Designing a nanobody against ribosomal protein bS20

The target is bS20, a protein of the small ribosomal subunit, from the Patescibacteria group.

Target sequence: MPITKSAKKALRQNKRRRQRNLRQLNAMREIIKKIRKLVDENKKAAEGEPRQGREEALKLLPQAYKVIDKTAKIGVIKRNNAARKKSRLTKLISRGSSETAPKQS

Starting nanobody, 119 residues: QVQLVESGGGLVQPGGSLRLSCAASGSISTFDNMGWYRQAPGEQRESVASMTSDLDADYADSVKGRFTISRDNAKNTVALQMNSLKPEDTAVYYCHAFRVRGGKLDRYWGQGTQVTVSS

Modelled complex:
């Protein structure tokens, strides 16, 4: 059976949509990864060394929010998932650690 | 424009307690994080305690078990209960809050309140 013009158009549109979605997902993953790395560098700083990773991560937080919200807007993740990711990043930066449990004093 | 005003600082002996309070001029329910920083002379400002909008608290290792952060959305206040105070806790304590709206980071600082723990 020959493929109709409508079926061919749908196949091209689906491919472009998948590529866009993958690019957006990767952008979100990369900004989250960068923030985690900065926080980990802050935590691992030896006594007496500069601990600037948290402040650098805070500077990236607005961009991370925008990327996460766009990822939800185009339907790659759900809105509740986006809210959880933003809250987790904020908590991560506030603690200065990538771990969820604090160390004993 | 939100304003943060700290109170409750003072001079206390080692082992003593103080309760810091921070009053906000606007609703604190809109902030993604509120908390306390401190800065001793010649040192960098450091995070002491913070609380997310989901009421998750986090503490610096040096104050864990001694300090407790609390948040009262109805009164628009954030408090820091400081117990078993040590001379090393001597610093100016700053109320801090931030939120992200429309991809913009809004950060707010109080003027600071002095805490002195002297032997």

The site spans two target helices, one bearing L58, L61, P62 and Y65, the other T90 and K91, along with the loop that follows. Numbering is sequential along each chain, not by an antibody scheme. All structures and outcomes here come from computation, not experiment. Each mutant is compared with the parent, the best design so far.

1. Q: How does T52P, in the binder's CDR2, fare? A: It ranks worse and is dropped. Binder T52 only grazes target K91, and the mutant cannot be placed reliably. So faint a contact explains little, though proline may constrain the loop unfavorably in this parent.

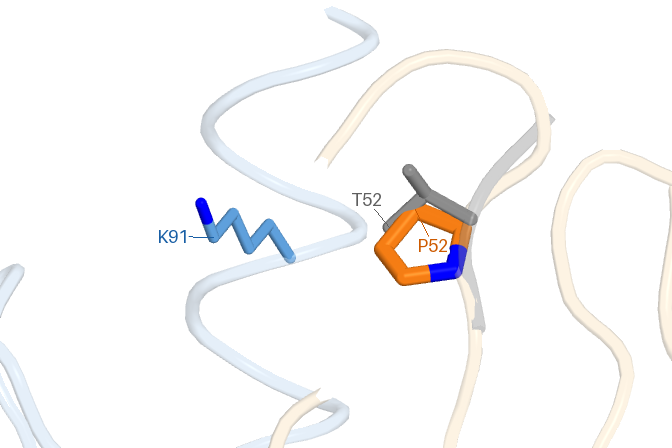
T52P laid onto the parent's pose near target K91, with the old side chain gray, the new one orange and target residues blue. These views use one predicted model apiece and draw its polar contacts as dashes; the description keeps to bonds found in a majority of the models.

2. Q: What follows from D58E in CDR2, with V100K and G103M in CDR3? A: The modelled interface deteriorates, so the parent stays. In the parent, binder D58 rests against target R95, V100 against target L61 and Y65, and G103 brushes target P62. The mutant has no dependable pose. Charged lysine seems ill suited to the hydrophobic patch, but no single mutation can be blamed.

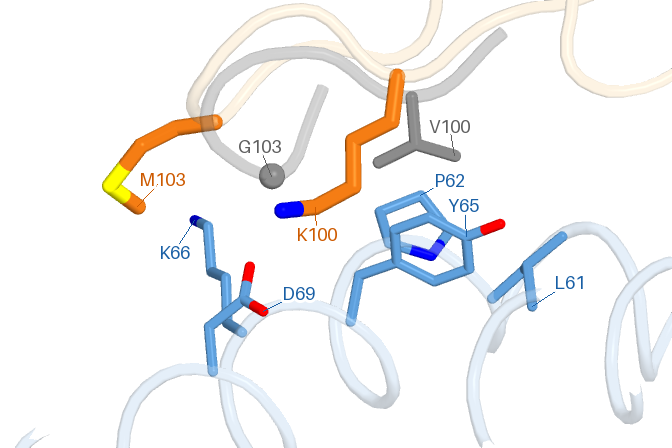
V100K and G103M laid onto the parent's pose, with target L61, P62, Y65, K66 and D69.

3. Q: What does L105G do in CDR3? A: It is predicted to be damaging and is discarded. Binder L105 lies against target P62, and with glycine the binding mode becomes uncertain. Removing the side chain probably costs nonpolar contact and may loosen the loop.

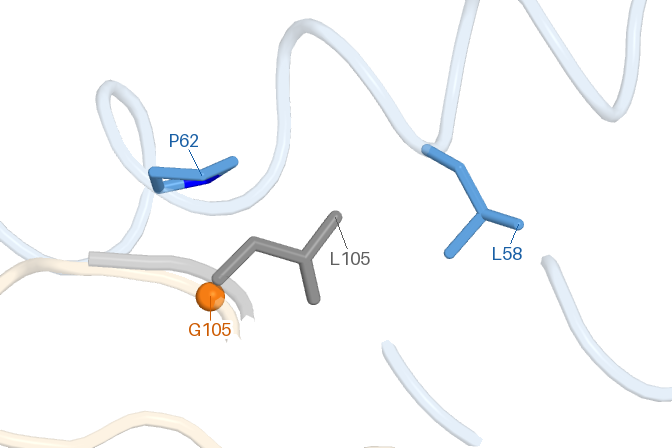
L105G laid onto the parent's pose, with target L58 and P62.

4. Q: And F98S, also in CDR3? A: This mutation is expected to reduce affinity and is not kept. The ring of binder F98 leans on target L58, whereas the serine mutant finds no convincing placement. A small polar side chain is probably a poor partner for this hydrophobic surface.

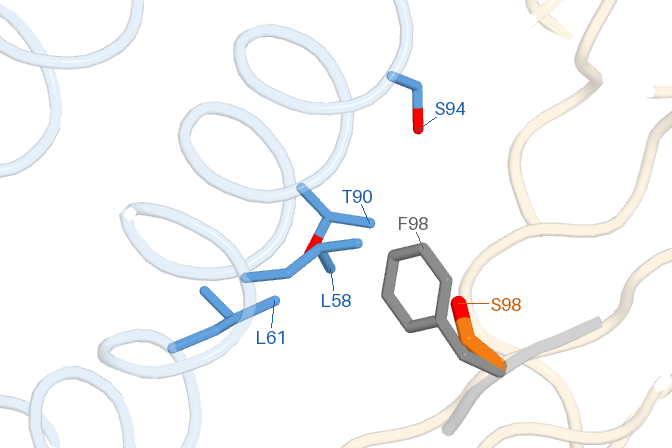
F98S laid onto the parent's pose, with target L58, L61, T90 and S94.

5. Q: How do I28T in CDR1, A57P in CDR2 and R107V in CDR3 fare together? A: The mutant ranks better and becomes the parent. Binder position 28 makes no lasting contact either way, while P57 newly brushes target K91. Binder R107 gives up a salt bridge to target E55, and its replacement just reaches target L58. The pose shifts: binder D32 meets target Y65, binder N33 meets target T90, and framework Y37 hydrogen-bonds to target R54. The new seating may outweigh the lost bridge, though the credit cannot be divided.

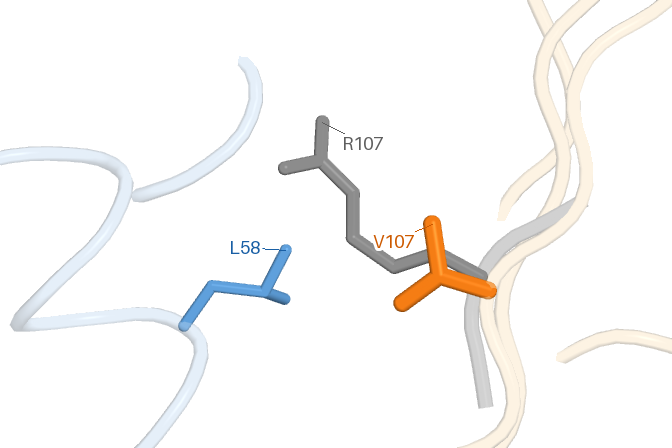
R107V near target L58, with the old binder laid onto the new pose.

6. Q: What does T52P do in this parent? A: It ranks far worse and is set aside. Binder T52 now sits against target T90 and K91, and the proline mutant has no trustworthy pose. The position has more contact to lose than before, and proline on its own appears to fit poorly here.

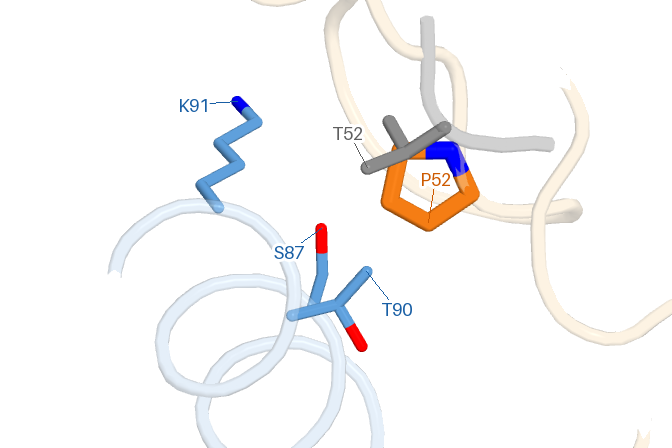
T52P with target S87, T90 and K91.

7. Q: What is the effect of D56S in CDR2? A: The modelled interface improves, and S56 is carried forward. Binder D56 lies against target K91 and forms a salt bridge with it; serine makes a hydrogen bond instead. Binder T52 gains a hydrogen bond to target S87, while binder D58 loses contact with K91. A smaller polar residue may let the loop settle better, even without charge pairing.

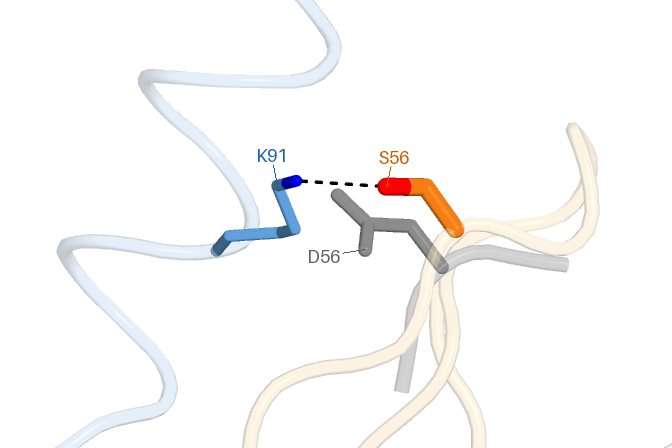
D56S with target K91.

8. Q: How does N33L, in CDR1, compare? A: It is predicted to be advantageous and joins the parent. Binder N33 touches target T90 and hydrogen-bonds to target S94. Leucine gives up that bond but nestles against both residues, and binder H96 gains a hydrogen bond to target R54. Nonpolar contact seems to suit this spot, despite the target's hydroxyl groups.

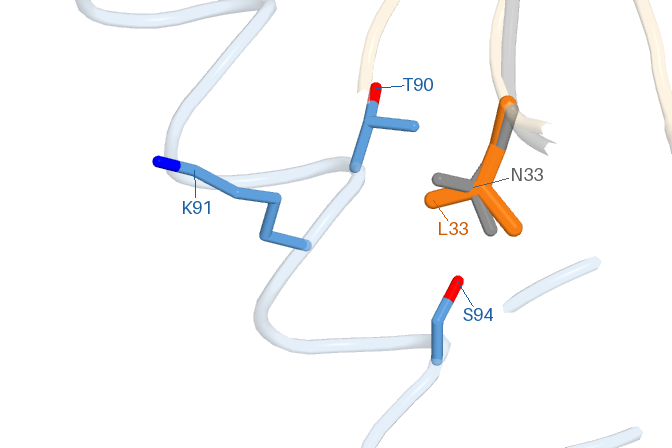
N33L with target T90, K91 and S94.

9. Q: What comes of Y108I, at the end of CDR3? A: It is predicted to be tolerated, with about the same rank, so Y108 stays. Neither side chain engages the target consistently, which may explain the indifference. A new contact between framework R45 and target P102 brings no evident benefit.

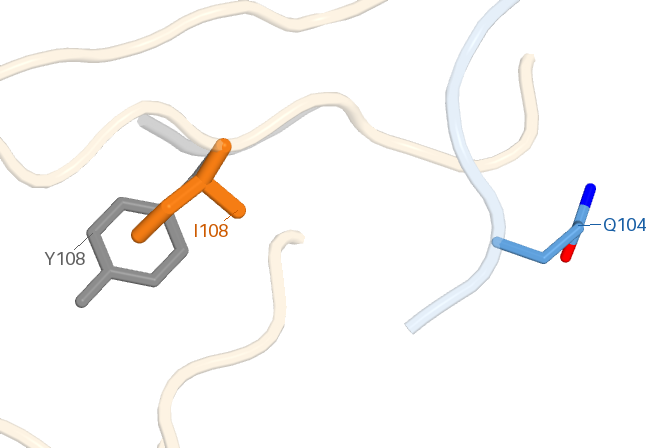
Y108I with target Q104.

10. Q: What happens with L33T in CDR1, plus S50D and P57N in CDR2? A: The modelled interface deteriorates sharply, and all three are dropped. In the parent, binder L33 covers target T90 and S94, S50 grazes target K91 and S94, and P57 grazes K91. The mutant cannot be positioned with confidence. Losing leucine's bulk or crowding a charge into the interface could be responsible, but the effects are not separated.

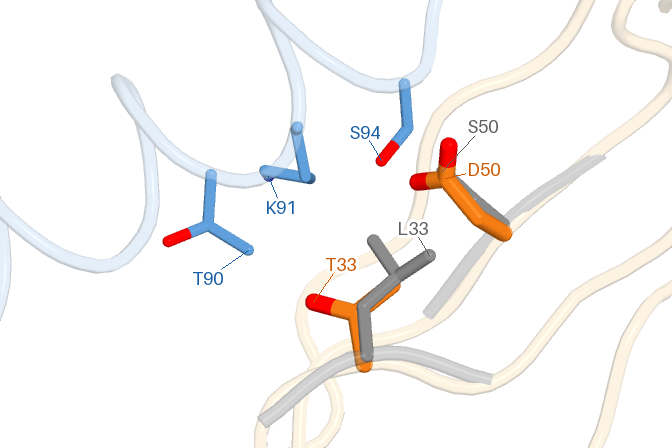
L33T and S50D laid onto the parent's pose, with target T90, K91 and S94.

11. Q: How do S50D, T52N and D58S, all in CDR2, fare? A: They are expected to reduce affinity greatly, and the parent stands. Binder T52 hydrogen-bonds to target S87 and touches T90 and K91. Binder D58 lies along target K91 and R95, forming a salt bridge with the latter. These contacts are altered along with the light touch of binder S50, and no reliable pose remains. S50D appears in both this mutant and the last, making it suspect without isolating it.

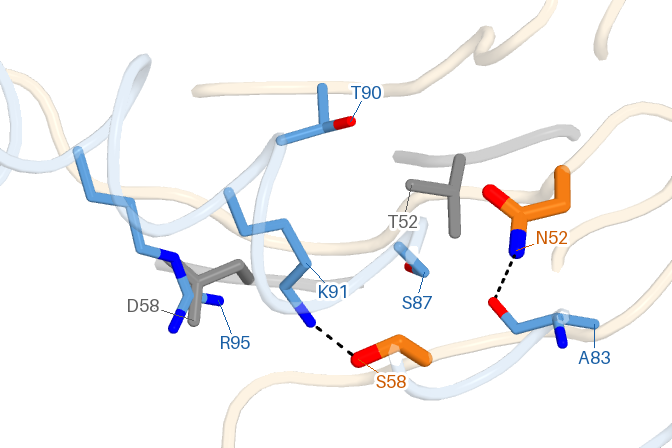
T52N and D58S with target A83, S87, T90, K91 and R95.

12. Q: What results from F98D, V100L and L105V in CDR3? A: The mutant ranks far worse and is not retained. Binder F98 spans target L58, L61 and T90, whereas aspartate scarcely reaches L58. Binder L100 keeps target L61 and Y65 but loses P62, and V105 keeps target L58 and P62. The binder's D32, L33 and H96 also lose their links to target Y65, S94 and R54, respectively. A charge on the hydrophobic surface is the likeliest cause, consistent with F98S, though the other mutations may contribute.

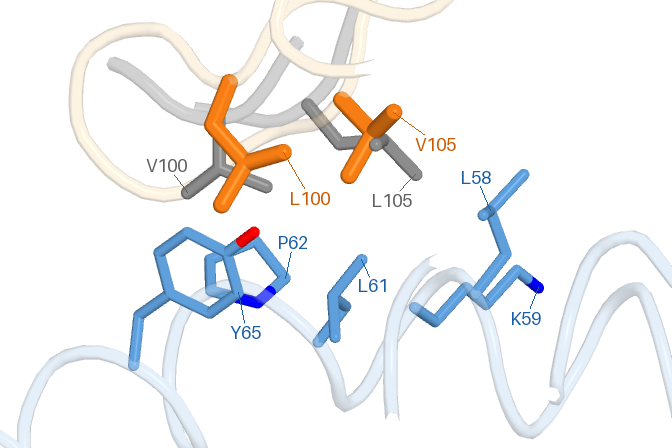
V100L and L105V with target L58, K59, L61, P62 and Y65.

13. Q: What about T52P in CDR2, with F98I and V107E in CDR3? A: The combination is expected to enhance affinity and becomes the parent. Binder E107 forms a salt bridge with target R54, where valine only brushed target L58. Binder I98 retains only target T90, but binder L105 extends to target L61. Binder P52 rests on target S87 and K91, without threonine's hydrogen bond or T90 contact. Binder L33 trades target S94 for K91, and binder S56 adds a backbone hydrogen bond to that lysine. Since T52P alone ranks worse in two earlier parents, the changed surroundings may accommodate it, or the other mutations may offset its cost.

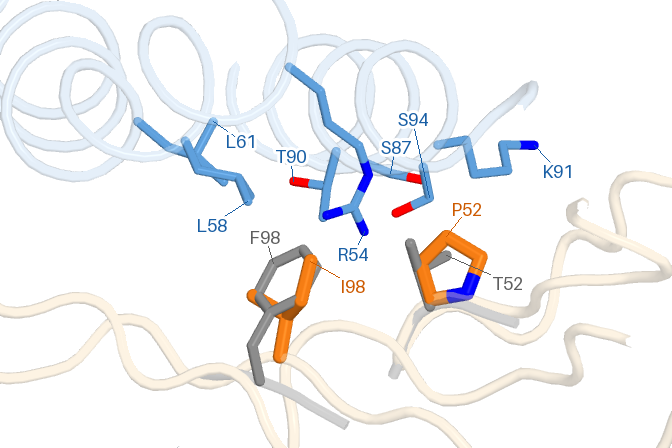
F98I and T52P with target R54, L58, L61, S87, T90, K91 and S94.

14. Q: How do S56H and D58L in CDR2 fare with E107Q in CDR3? A: They are predicted to be severely damaging and are discarded. The binder adopts another pose, without the hydrogen bonds from its S56 to target K91 or the salt bridges from its D58 and E107 to target R95 and R54. Instead, H56 grazes target E55, L58 makes a backbone hydrogen bond to E55 and touches target E55 and K59, and Q107 meets target P62. Those polar pairings probably help fix the parent's orientation.

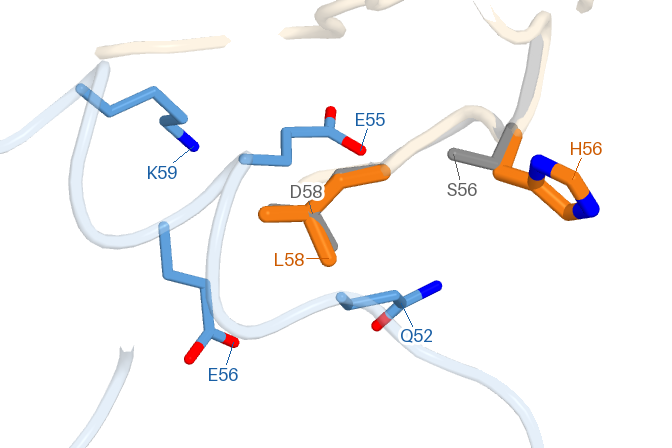
D58L and S56H with target Q52, E55, E56 and K59, the old binder laid onto the new pose.

15. Q: What does D106S do in CDR3? A: The rank is essentially unchanged, and D106 remains. Neither aspartate nor serine holds a persistent target contact, so this charge appears to matter little, even beside binder E107.

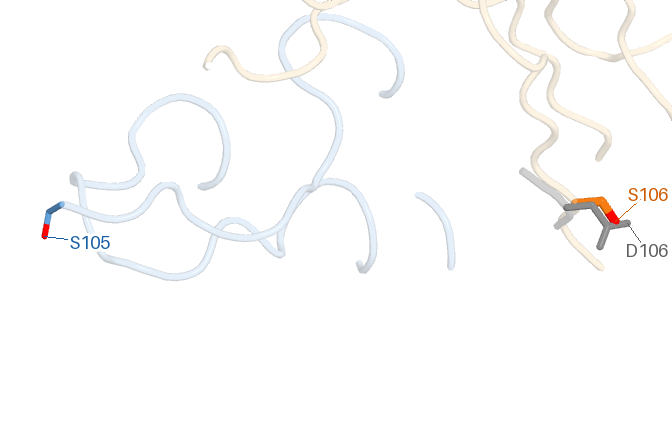
D106S with target S105.

16. Q: What is the outcome of L33Y in CDR1? A: The modelled interface deteriorates badly, so leucine stays. Binder L33 contacts target T90 and K91, while tyrosine contacts T90 and S94. Hydrogen bonds from binder D54 to target S87 and binder H96 to target R54 disappear, as does the contact of binder W109 with target S98. The larger ring may push the surfaces out of register.

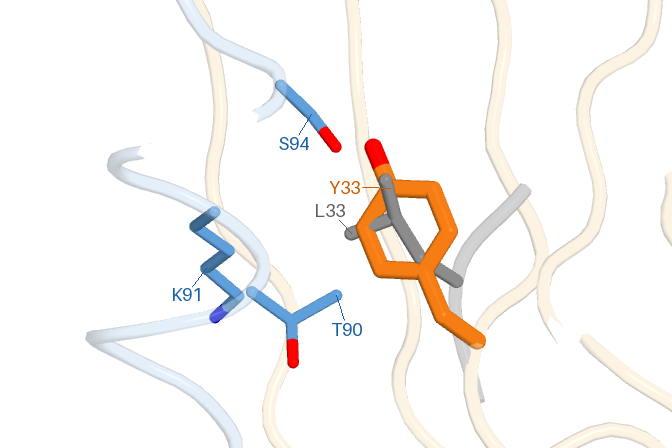
L33Y with target T90, K91 and S94.

17. Q: How does E107Q fare alone in CDR3? A: It ranks worse and is not adopted. The salt bridge from binder E107 to target R54 gives way to glancing contacts with target R54 and L58. Binder L33 regains target S94, but binder H96 loses its bond to R54, and binder Y37 and W109 lose target S98. Glutamine is similar in size but neutral, suggesting that the negative charge itself matters.

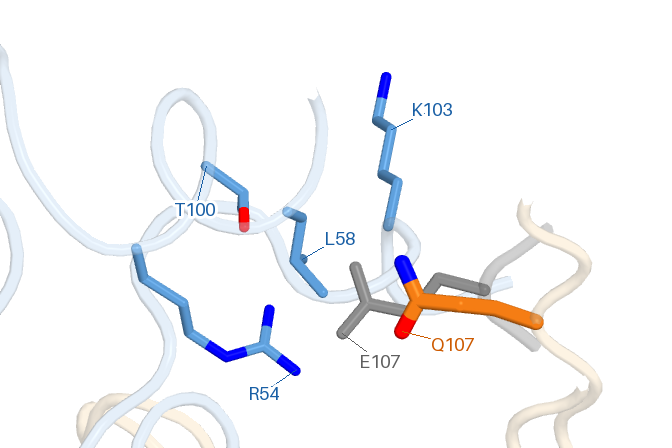
E107Q with target R54, L58, T100 and K103.

The best design is mutant 13, which ranks far better than the start and has a confidently predicted interface. It carries I28T, N33L, T52P, D56S, A57P, F98I and R107E.

Final sequence: QVQLVESGGGLVQPGGSLRLSCAASGSTSTFDLMGWYRQAPGEQRESVASMPSDLSPDYADSVKGRFTISRDNAKNTVALQMNSLKPEDTAVYYCHAIRVRGGKLDEYWGQGTQVTVSS

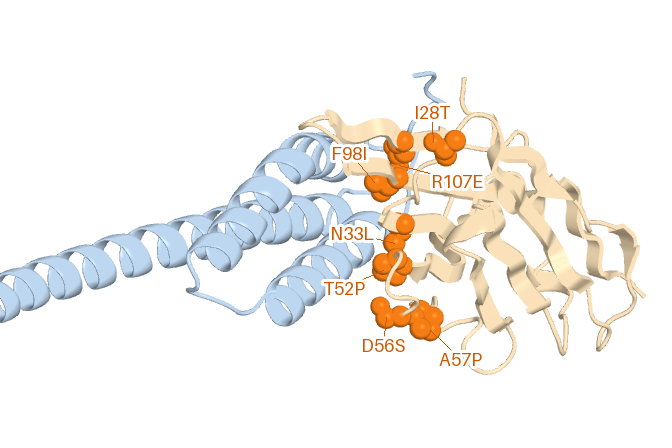
The final complex, target pale blue and binder pale orange, with side chains that differ from the start as orange spheres.

Against this target, the predictions favor hydrophobic contacts flanked by polar pairings. Binder V100 and L105 cover the patch formed by target L58, L61, P62 and Y65, while leucine at binder 33 and isoleucine at 98 meet target T90. Acidic side chains at binder 107 and 58 pair with target R54 and R95, although position 58 is never tested alone. At binder 56, serine is preferred to aspartate beside target K91. In the final model, binder Y37 and H96 also hydrogen-bond to target R54, and framework Q44, R45, S47 and W109 hold the target loop from R95 onward.

The predictions argue against small polar or charged residues at binder 98, glycine at 105, tyrosine at 33 and neutralizing E107. S50D and V100K are suspect only from combinations, and proline at 52 is supported only alongside I98 and E107. The mutations tried at binder 106 and 108 make little predicted difference.